Fitting a minibinder to a DUF3606 domain-containing protein

A surface that mixes nonpolar, hydrogen-bonding and charged groups poses a chemical problem: a binder must cover the greasy parts without stranding the polar ones away from water. The site considered here, on a DUF3606 domain-containing protein from Erwiniaceae, presents such a mixture across helices and neighboring loops.

Target sequence: MKDPIQRRIPHDLTQVIINEHWQITYWTLTLQTTQERLNRAIREVGSNTELIRAWLKEHPPLITPKTMI

The starting binder is a helical miniprotein of 83 residues: SNEEEEMSEEDEREFKDTAASIIQDQLEEAKKNGITTKEELEAVLDEKMAFATKDMSPKYKRIVKEAQEERIEKFLAEIAAQS

Backbone model:
């Protein structure tokens, strides 16, 4: 009868679609990024999830010490 | 009637449902990596969620934290029942 967790997941996980608030929540939390960085990734490489994952990995946020060589 | 709050009841419910689903996936992944204590699960989820939630409103941050606490408690109970 009652699902222990209400499942709110996109039916197409190969594309990052963020037209609604819950979709934004899903993808920012799933990709462990902010809405701003997610928007930037989509702008740069389109909505393909794996391309976005790659973009996020290749462009880490600026919290890394600059002396790490 | 109109929206009277910053966060509608529908938006809050959708956020809670989505966060809970993702947290459950993160807990299962942590378990596969051998992480099954409350403090370790809390630390893993806090780390995974911190960056994504840093710009969220305090209400959304609290919702995520509450969902983490609820899911961890249930998850630990399930693990204990397996032994």
């Amino acid at each position: 009868m009652k699902d222990p967790i209400q499942r709110r997941i996109p039916h197409d996980l190969t594309q990052v679609i963020i037209n609604e608030h819950w979709q934004i929540t899903y993808w920012t939390l799933t990709l462990q990024t902010t809405q701003e960085r997610l928007n930037r990734a989509i702008r740069e490489v389109g909505s393909n999830t794996e391309l976005i994952r790659a973009w996020l990995k290749e462009h880490p946020p600026l919290i890394t010490p600059k002396t790490m060589i | 009637s109109n929206e009277e709050e910053e966060m509608s009841e529908e938006d809050e419910r959708e956020f809670k449902d989505t966060a809970a689903s993702i947290i459950q996936d993160q807990l299962e992944e942590a378990k596969k990596n051998g992480i099954t204590t409350k403090e370790e699960l809390e630390a893993v989820l806090d780390e995974k969620m911190a960056f994504a939630t840093k710009d969220m409103s305090p209400k959304y941050k609290r919702i995520v934290k509450e969902a983490q606490e609820e899911r961890i408690e249930k998850f630990l109970a399930e693990i204990a029942a397996q032994s």

All structures and outcomes here come from computation, and none from measurement. Each variant is built on the best design so far, called the current lead, and compared with it.

Ala19Phe, in the binder's first helix, likely disfavors complex formation to a large degree. The original alanine only grazes target Leu29, and with phenylalanine there is no reliable model of the complex. The ring may need more room than this position offers. The starting design remains the current lead.

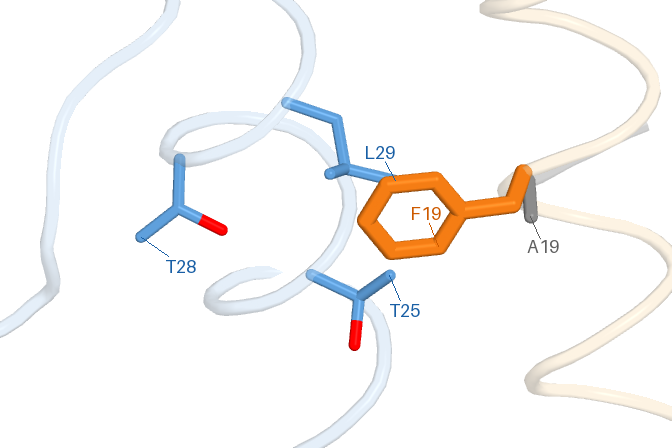
Ala19Phe overlaid on the earlier pose near target Thr25, Thr28 and Leu29, with the old side chain gray, the new one orange and target residues blue. The close-ups each come from a single predicted structure, whose polar contacts are dashed; the text follows the consensus of the predictions, so the two can differ.

The Phe15Met variant of the binder gains a great deal of predicted affinity. In the first helix, phenylalanine rests against target Thr25, whereas methionine lies against target His21, and the binder shifts its pose. Binder Asp11 also reaches target His21 and binder Met56 meets target Gln35, while binder Phe51 and Ala52 give up some packing. A flexible side chain may let the helix settle better than a rigid ring does, even though binder Glu14 now approaches the like-charged target Glu20. This variant becomes the current lead.

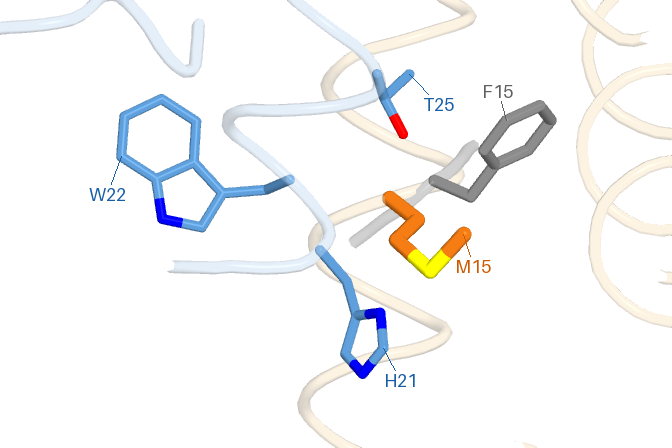
Phe15Met with target His21, Trp22 and Thr25.

If we introduce Thr18Ala, we see roughly steady binding in the prediction. This first-helix position keeps its contact with target Tyr26 and trades target Thr25 for Trp22. Next door, binder Asp17 gains a hydrogen bond between its backbone and that of target Arg8. The threonine hydroxyl appears dispensable, but the mutation is not carried forward from this variant.

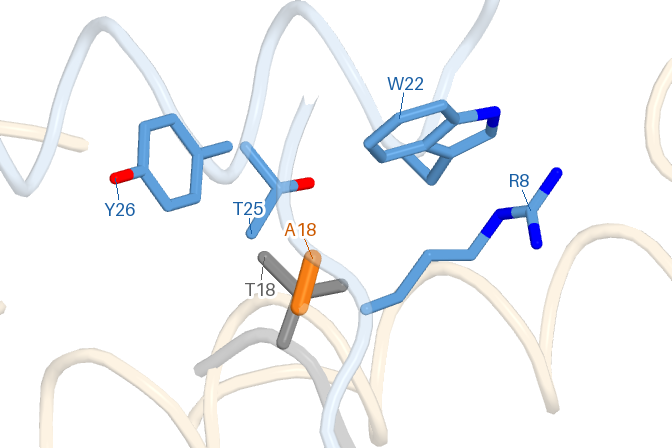
Thr18Ala with target Arg8, Trp22, Thr25 and Tyr26.

The Ile22Val mutant is classified by the computation as about affinity-neutral. Valine is one carbon smaller, yet it reaches the same target residues, Tyr26 and Leu29, from the first helix. Target Arg7 loses its packing with binder Ser21 and its salt bridge with binder Asp25, at little apparent net cost. The current lead keeps isoleucine.

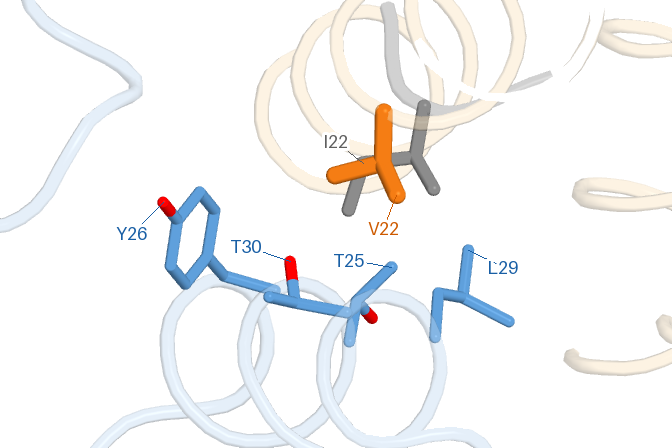
Ile22Val with target Thr25, Tyr26, Leu29 and Thr30.

The model suggests that Met7Asn leaves affinity for the target far lower than before. From the loop ahead of the first helix, methionine leans on target His21, while the shorter, polar asparagine finds no lasting partner. Other contacts rearrange, and binder Tyr60 loses a hydrogen bond to target Thr25. A long nonpolar side chain probably helps anchor this end of the binder, and methionine stays.

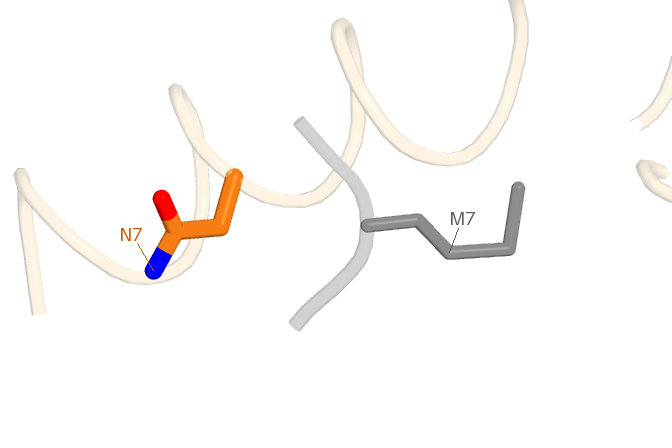
Met7Asn with the old binder overlaid on the new pose and no target residue near enough to draw.

Ile22Ala/Phe51Pro/Ala52Pro/Asp55Asn likely disfavors complex formation severely. No trustworthy pose emerges. In the current lead, binder Ile22 touches target Tyr26 and Leu29, binder Phe51 touches target Pro61 and Pro65, and binder Asp55 hydrogen-bonds to the target backbone at Gln35 and Glu36. Proline lacks the amide hydrogen that helical bonding needs, so consecutive prolines in the second helix are plausible culprits, although the four effects cannot be separated. None is kept.

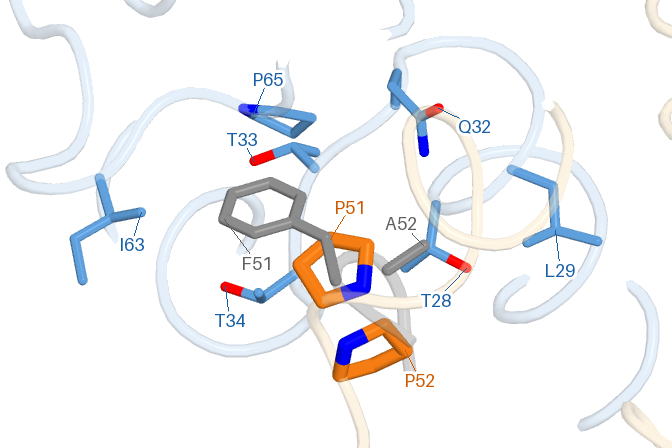
Phe51Pro and Ala52Pro overlaid on the earlier pose near target Leu29, Gln32, Thr33, Thr34 and Pro65.

The Ser21Ala/Asn33Lys/Phe51Tyr/Arg71Glu variant roughly keeps its predicted affinity. Binder Ala21 still contacts target Arg7, and binder Tyr51 retains target Pro61 while exchanging Pro65 for Gln32, Thr33 and Thr34. Binder Lys33 has no stable partner, and binder Glu71 only brushes target Ile5, against which the arginine rests. Gains and losses could be cancelling, so this does not show that each mutation is harmless. The current lead is unchanged.

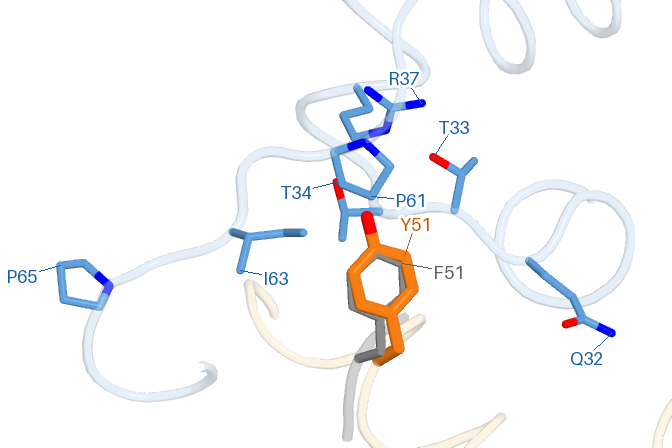
Phe51Tyr with target Gln32, Thr33, Thr34, Pro61 and Pro65.

If we introduce Lys48Tyr, we can expect looser binding. The lysine, in the second helix, lies against target Gln32 and hydrogen-bonds to it through both side chain and backbone. Tyrosine still touches Gln32 but replaces those bonds with one to the backbone of target Leu29, which it also rests on. Binder Asp17 loses contact with target Gln6. The ring may suit this spot less well than an aliphatic chain, and it is not adopted.

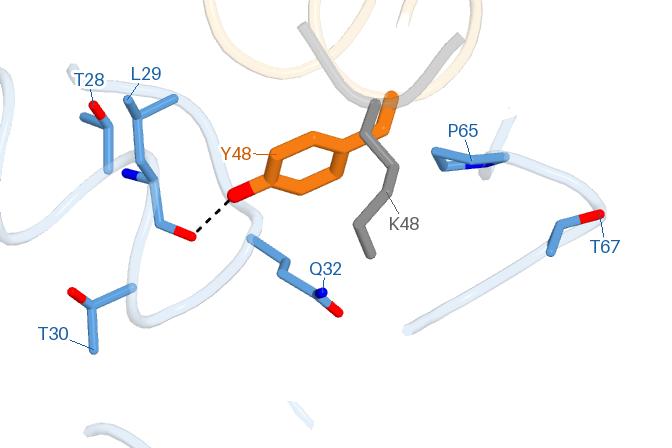
Lys48Tyr with target Leu29, Thr30, Gln32 and Pro65.

According to the model, Thr18Leu leaves affinity far lower than before. Leucine adds target Trp22 to the threonine's contacts with Thr25 and Tyr26, which looks attractive locally. However, binder Met7 and Asp11 both lose target His21, while new contacts form around target Leu29 and Gln35. The added bulk may lever one end of the first helix away from the target. The mutation is dropped.

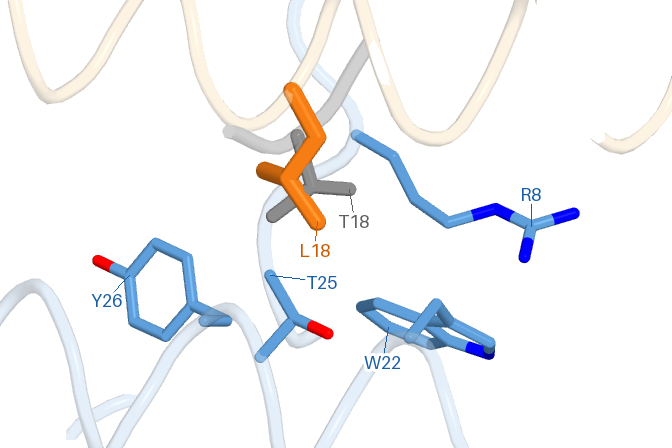
Thr18Leu with target Arg8, Trp22, Thr25 and Tyr26.

Met7Gln/Val44Gln/Met56Gln/Glu78Ala likely disfavors complex formation. Binder position 7 loses target His21, position 44 loses target Thr67 and Ile69, and position 78 loses a faint touch on target Lys2. At binder position 56, a hydrogen bond replaces packing against target Gln35. Trading nonpolar side chains for amides plausibly costs hydrophobic contact, as with Met7Asn, but no single mutation can be blamed. The set is discarded.

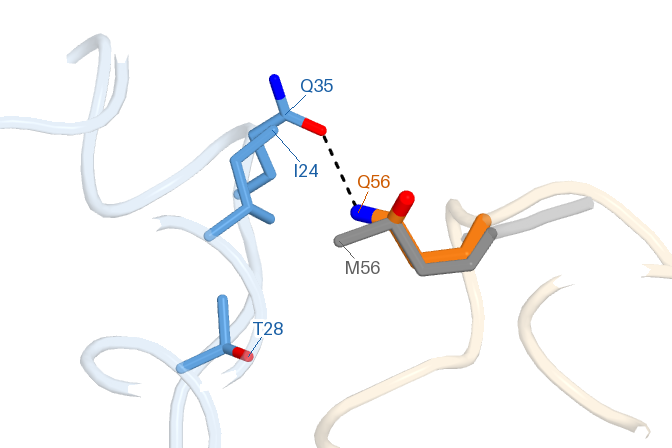
Met56Gln with target Ile24, Thr28 and Gln35.

The Ala52His variant loses a great deal of predicted affinity. The alanine, late in the second helix, sits lightly among target Thr28, Leu29, Gln32, Thr33 and Thr34. Histidine presses on several of these and hydrogen-bonds to the Thr33 backbone, but binder Lys48 loses its packing with target Gln32, as does binder Met56 with target Gln35. What looks like spare room may be clearance that the neighbors need. Alanine stays.

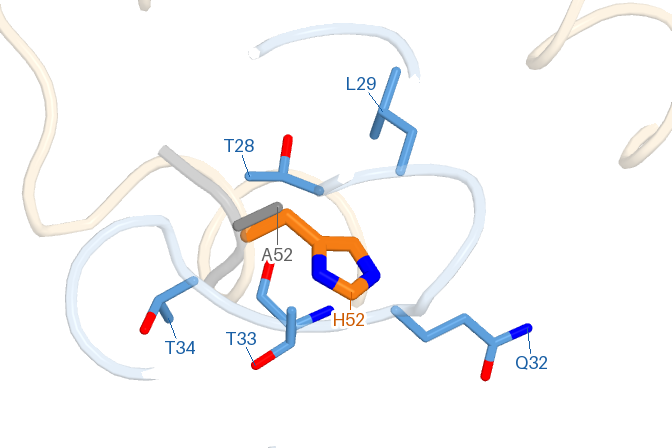
Ala52His with target Thr28, Leu29, Gln32, Thr33 and Thr34.

If we introduce Thr18His, the prediction is much looser binding. Threonine fits against target Thr25 and Tyr26, but the histidine variant cannot be placed on the target with confidence. Since nonpolar leucine and polar histidine both fare badly where alanine is tolerated, size is the likelier problem than polarity. The current lead stands.

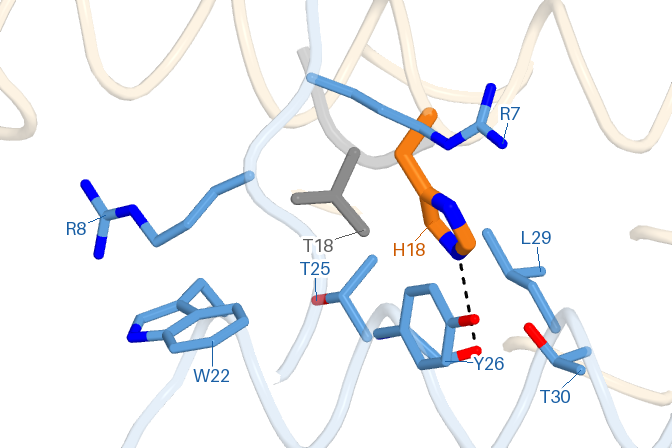
Thr18His with target Arg8, Trp22, Thr25, Tyr26 and Leu29.

The model suggests that Asp17Leu/Thr18Ala/Lys48Ile/Gln82Glu leaves affinity higher than before. Where binder Asp17 touches only target Gln6, leucine lies along Gln6, Arg7 and Arg8, and its backbone hydrogen-bonds to that of Arg8. Binder Ala18 nestles against target Trp22 and Tyr26, and binder Ile22 gains target Thr30. Binder Ile48 stays against target Gln32 without the lysine's hydrogen bonds, while position 82 remains out of contact.

Leucine may help by covering the nonpolar stretches of the target's glutamine and arginine side chains. The credit nevertheless belongs to the set, and Thr18Ala alone produces the same backbone bond without a clear gain. All four mutations enter the current lead.

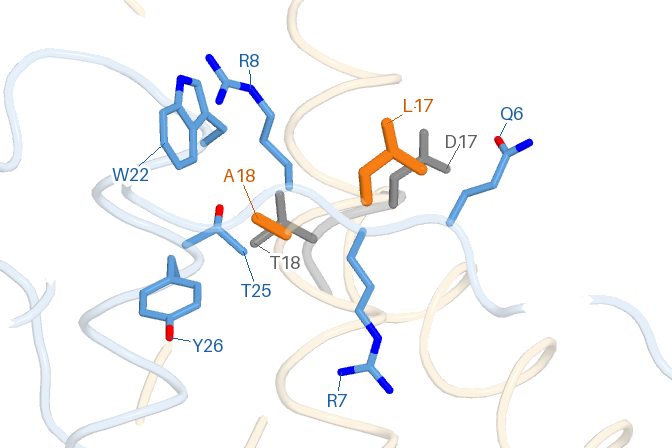
Asp17Leu and Thr18Ala with target Gln6, Arg7, Arg8, Trp22 and Tyr26.

Glu3Asp/Glu47His/Lys54Arg/Val64Met likely disfavors complex formation strongly. Binder position 47 gives up target Pro65 for a glancing contact with Lys66, and position 54 loosens its hold on target Thr34. Binder Asp3 scarcely reaches target His21. In the third helix, Met64 settles on target Thr25 while binder Tyr60 loses its packing there, which hints at competition for space without isolating a cause. These mutations are left behind.

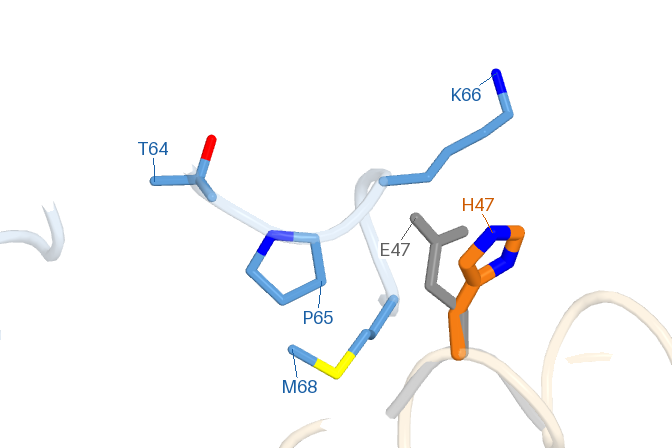
Glu47His with target Thr64, Pro65, Lys66 and Met68.

The Glu3Tyr/Met7Thr/Ala18Trp/Ala43Val variant suffers a large loss of predicted affinity. It yields no dependable pose, so only the old contacts offer clues. Binder positions 3 and 43 have no regular partners, whereas Met7 touches target His21 and Ala18 touches target Trp22 and Tyr26. Earlier single mutations cast suspicion on both the loss of methionine and the bulk of tryptophan. The current lead is retained.

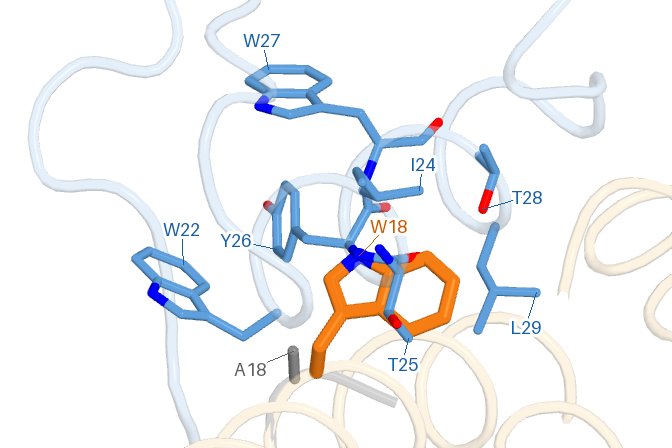
Ala18Trp overlaid on the earlier pose near target Trp22, Thr25, Tyr26 and Leu29.

If we introduce Asp11Lys/Glu47Thr/Met56Ile/Glu78Lys, we can expect much looser binding. The bound arrangement is too uncertain to interpret. In the current lead, binder Asp11 grazes target His21, and binder Glu47, Met56 and Glu78 touch target Pro65, Gln35 and Lys2, respectively. Turning two acids into lysines might repel the target's basic N-terminal segment, but the contacts cannot settle the cause. None of the four is kept.

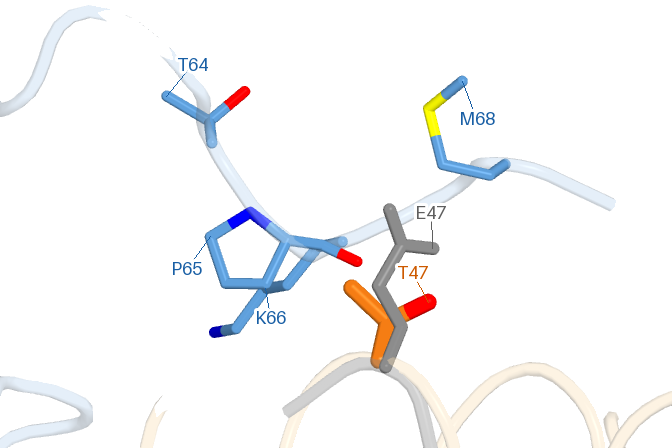
Glu47Thr overlaid on the earlier pose near target Thr64, Pro65, Lys66 and Met68.

For the Gln26His mutant, the computed classification is affinity-reducing. This first-helix glutamine makes only marginal contact with target Leu29. Histidine moves onto target Gln32, and binder Ile48 loses its own contact with that residue. The new contact seems to displace a more useful one, and a gain between binder Glu47 and target Thr67 does not compensate. Glutamine stays.

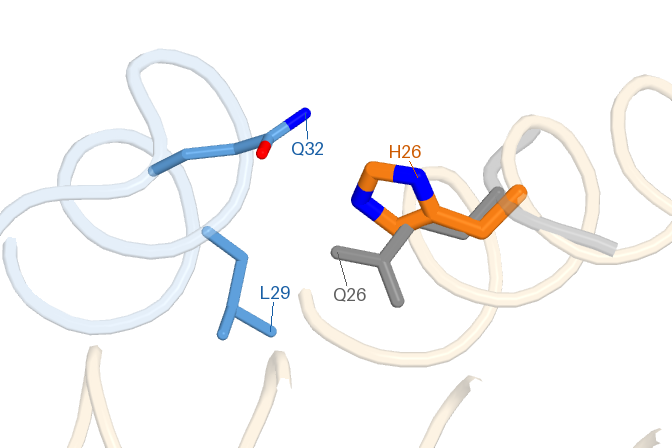
Gln26His with target Leu29 and Gln32.

The model suggests that Arg71Glu leaves affinity lower than before. From the third helix, arginine reaches target Ile5, while the shorter glutamate makes no persistent contact. Lost packing or reversed charge could contribute. The same mutation appears in an earlier, roughly neutral combination, so its cost may be masked by companions or depend on the surrounding design. Arginine is retained.

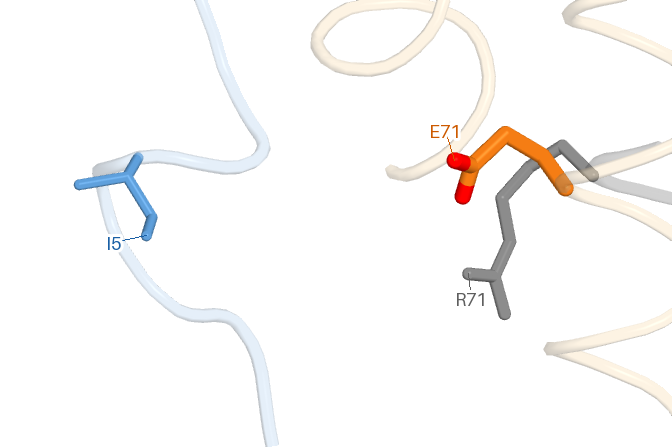
Arg71Glu with target Ile5.

The best design overall carries Phe15Met/Asp17Leu/Thr18Ala/Lys48Ile/Gln82Glu. It is predicted to bind far better than the starting design, and its interface is modelled with confidence.

Final sequence: SNEEEEMSEEDEREMKLAAASIIQDQLEEAKKNGITTKEELEAVLDEIMAFATKDMSPKYKRIVKEAQEERIEKFLAEIAAES

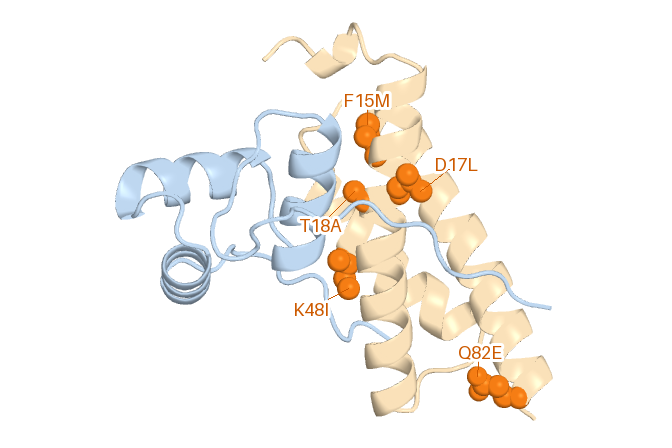
The whole final complex, with the target pale blue, the binder pale orange and the side chains that differ from the start as orange spheres.

The predictions favor a binder whose first helix lies close against the target, with flexible nonpolar side chains beside target His21. Methionine serves at binder positions 7 and 15, and single mutations support both. Binder position 18, facing target Trp22 and Tyr26, should be as small as alanine or threonine, while position 22 accepts isoleucine or valine against target Tyr26 and Leu29. Binder Leu17 along the target loop from Gln6 to Arg8, and binder Ile48 against target Gln32, are favored as parts of a combination.

Around this center, the predictions prefer arginine to glutamate at binder position 71, beside target Ile5, and glutamine to histidine at binder position 26. Binder Phe51 spreads over target Thr33, Thr34, Pro61 and Pro65, and binder Tyr60 hydrogen-bonds to target Thr25, although neither is tested alone. The changes to avoid are bulky side chains at binder positions 18, 19 and 52, tyrosine at 48, a short polar residue at 7 and, less certainly, prolines in the second helix or lysines in place of interface acids. On this target, a larger side chain that gains contacts of its own often costs the binder others, so each mutation is best judged across the whole predicted interface.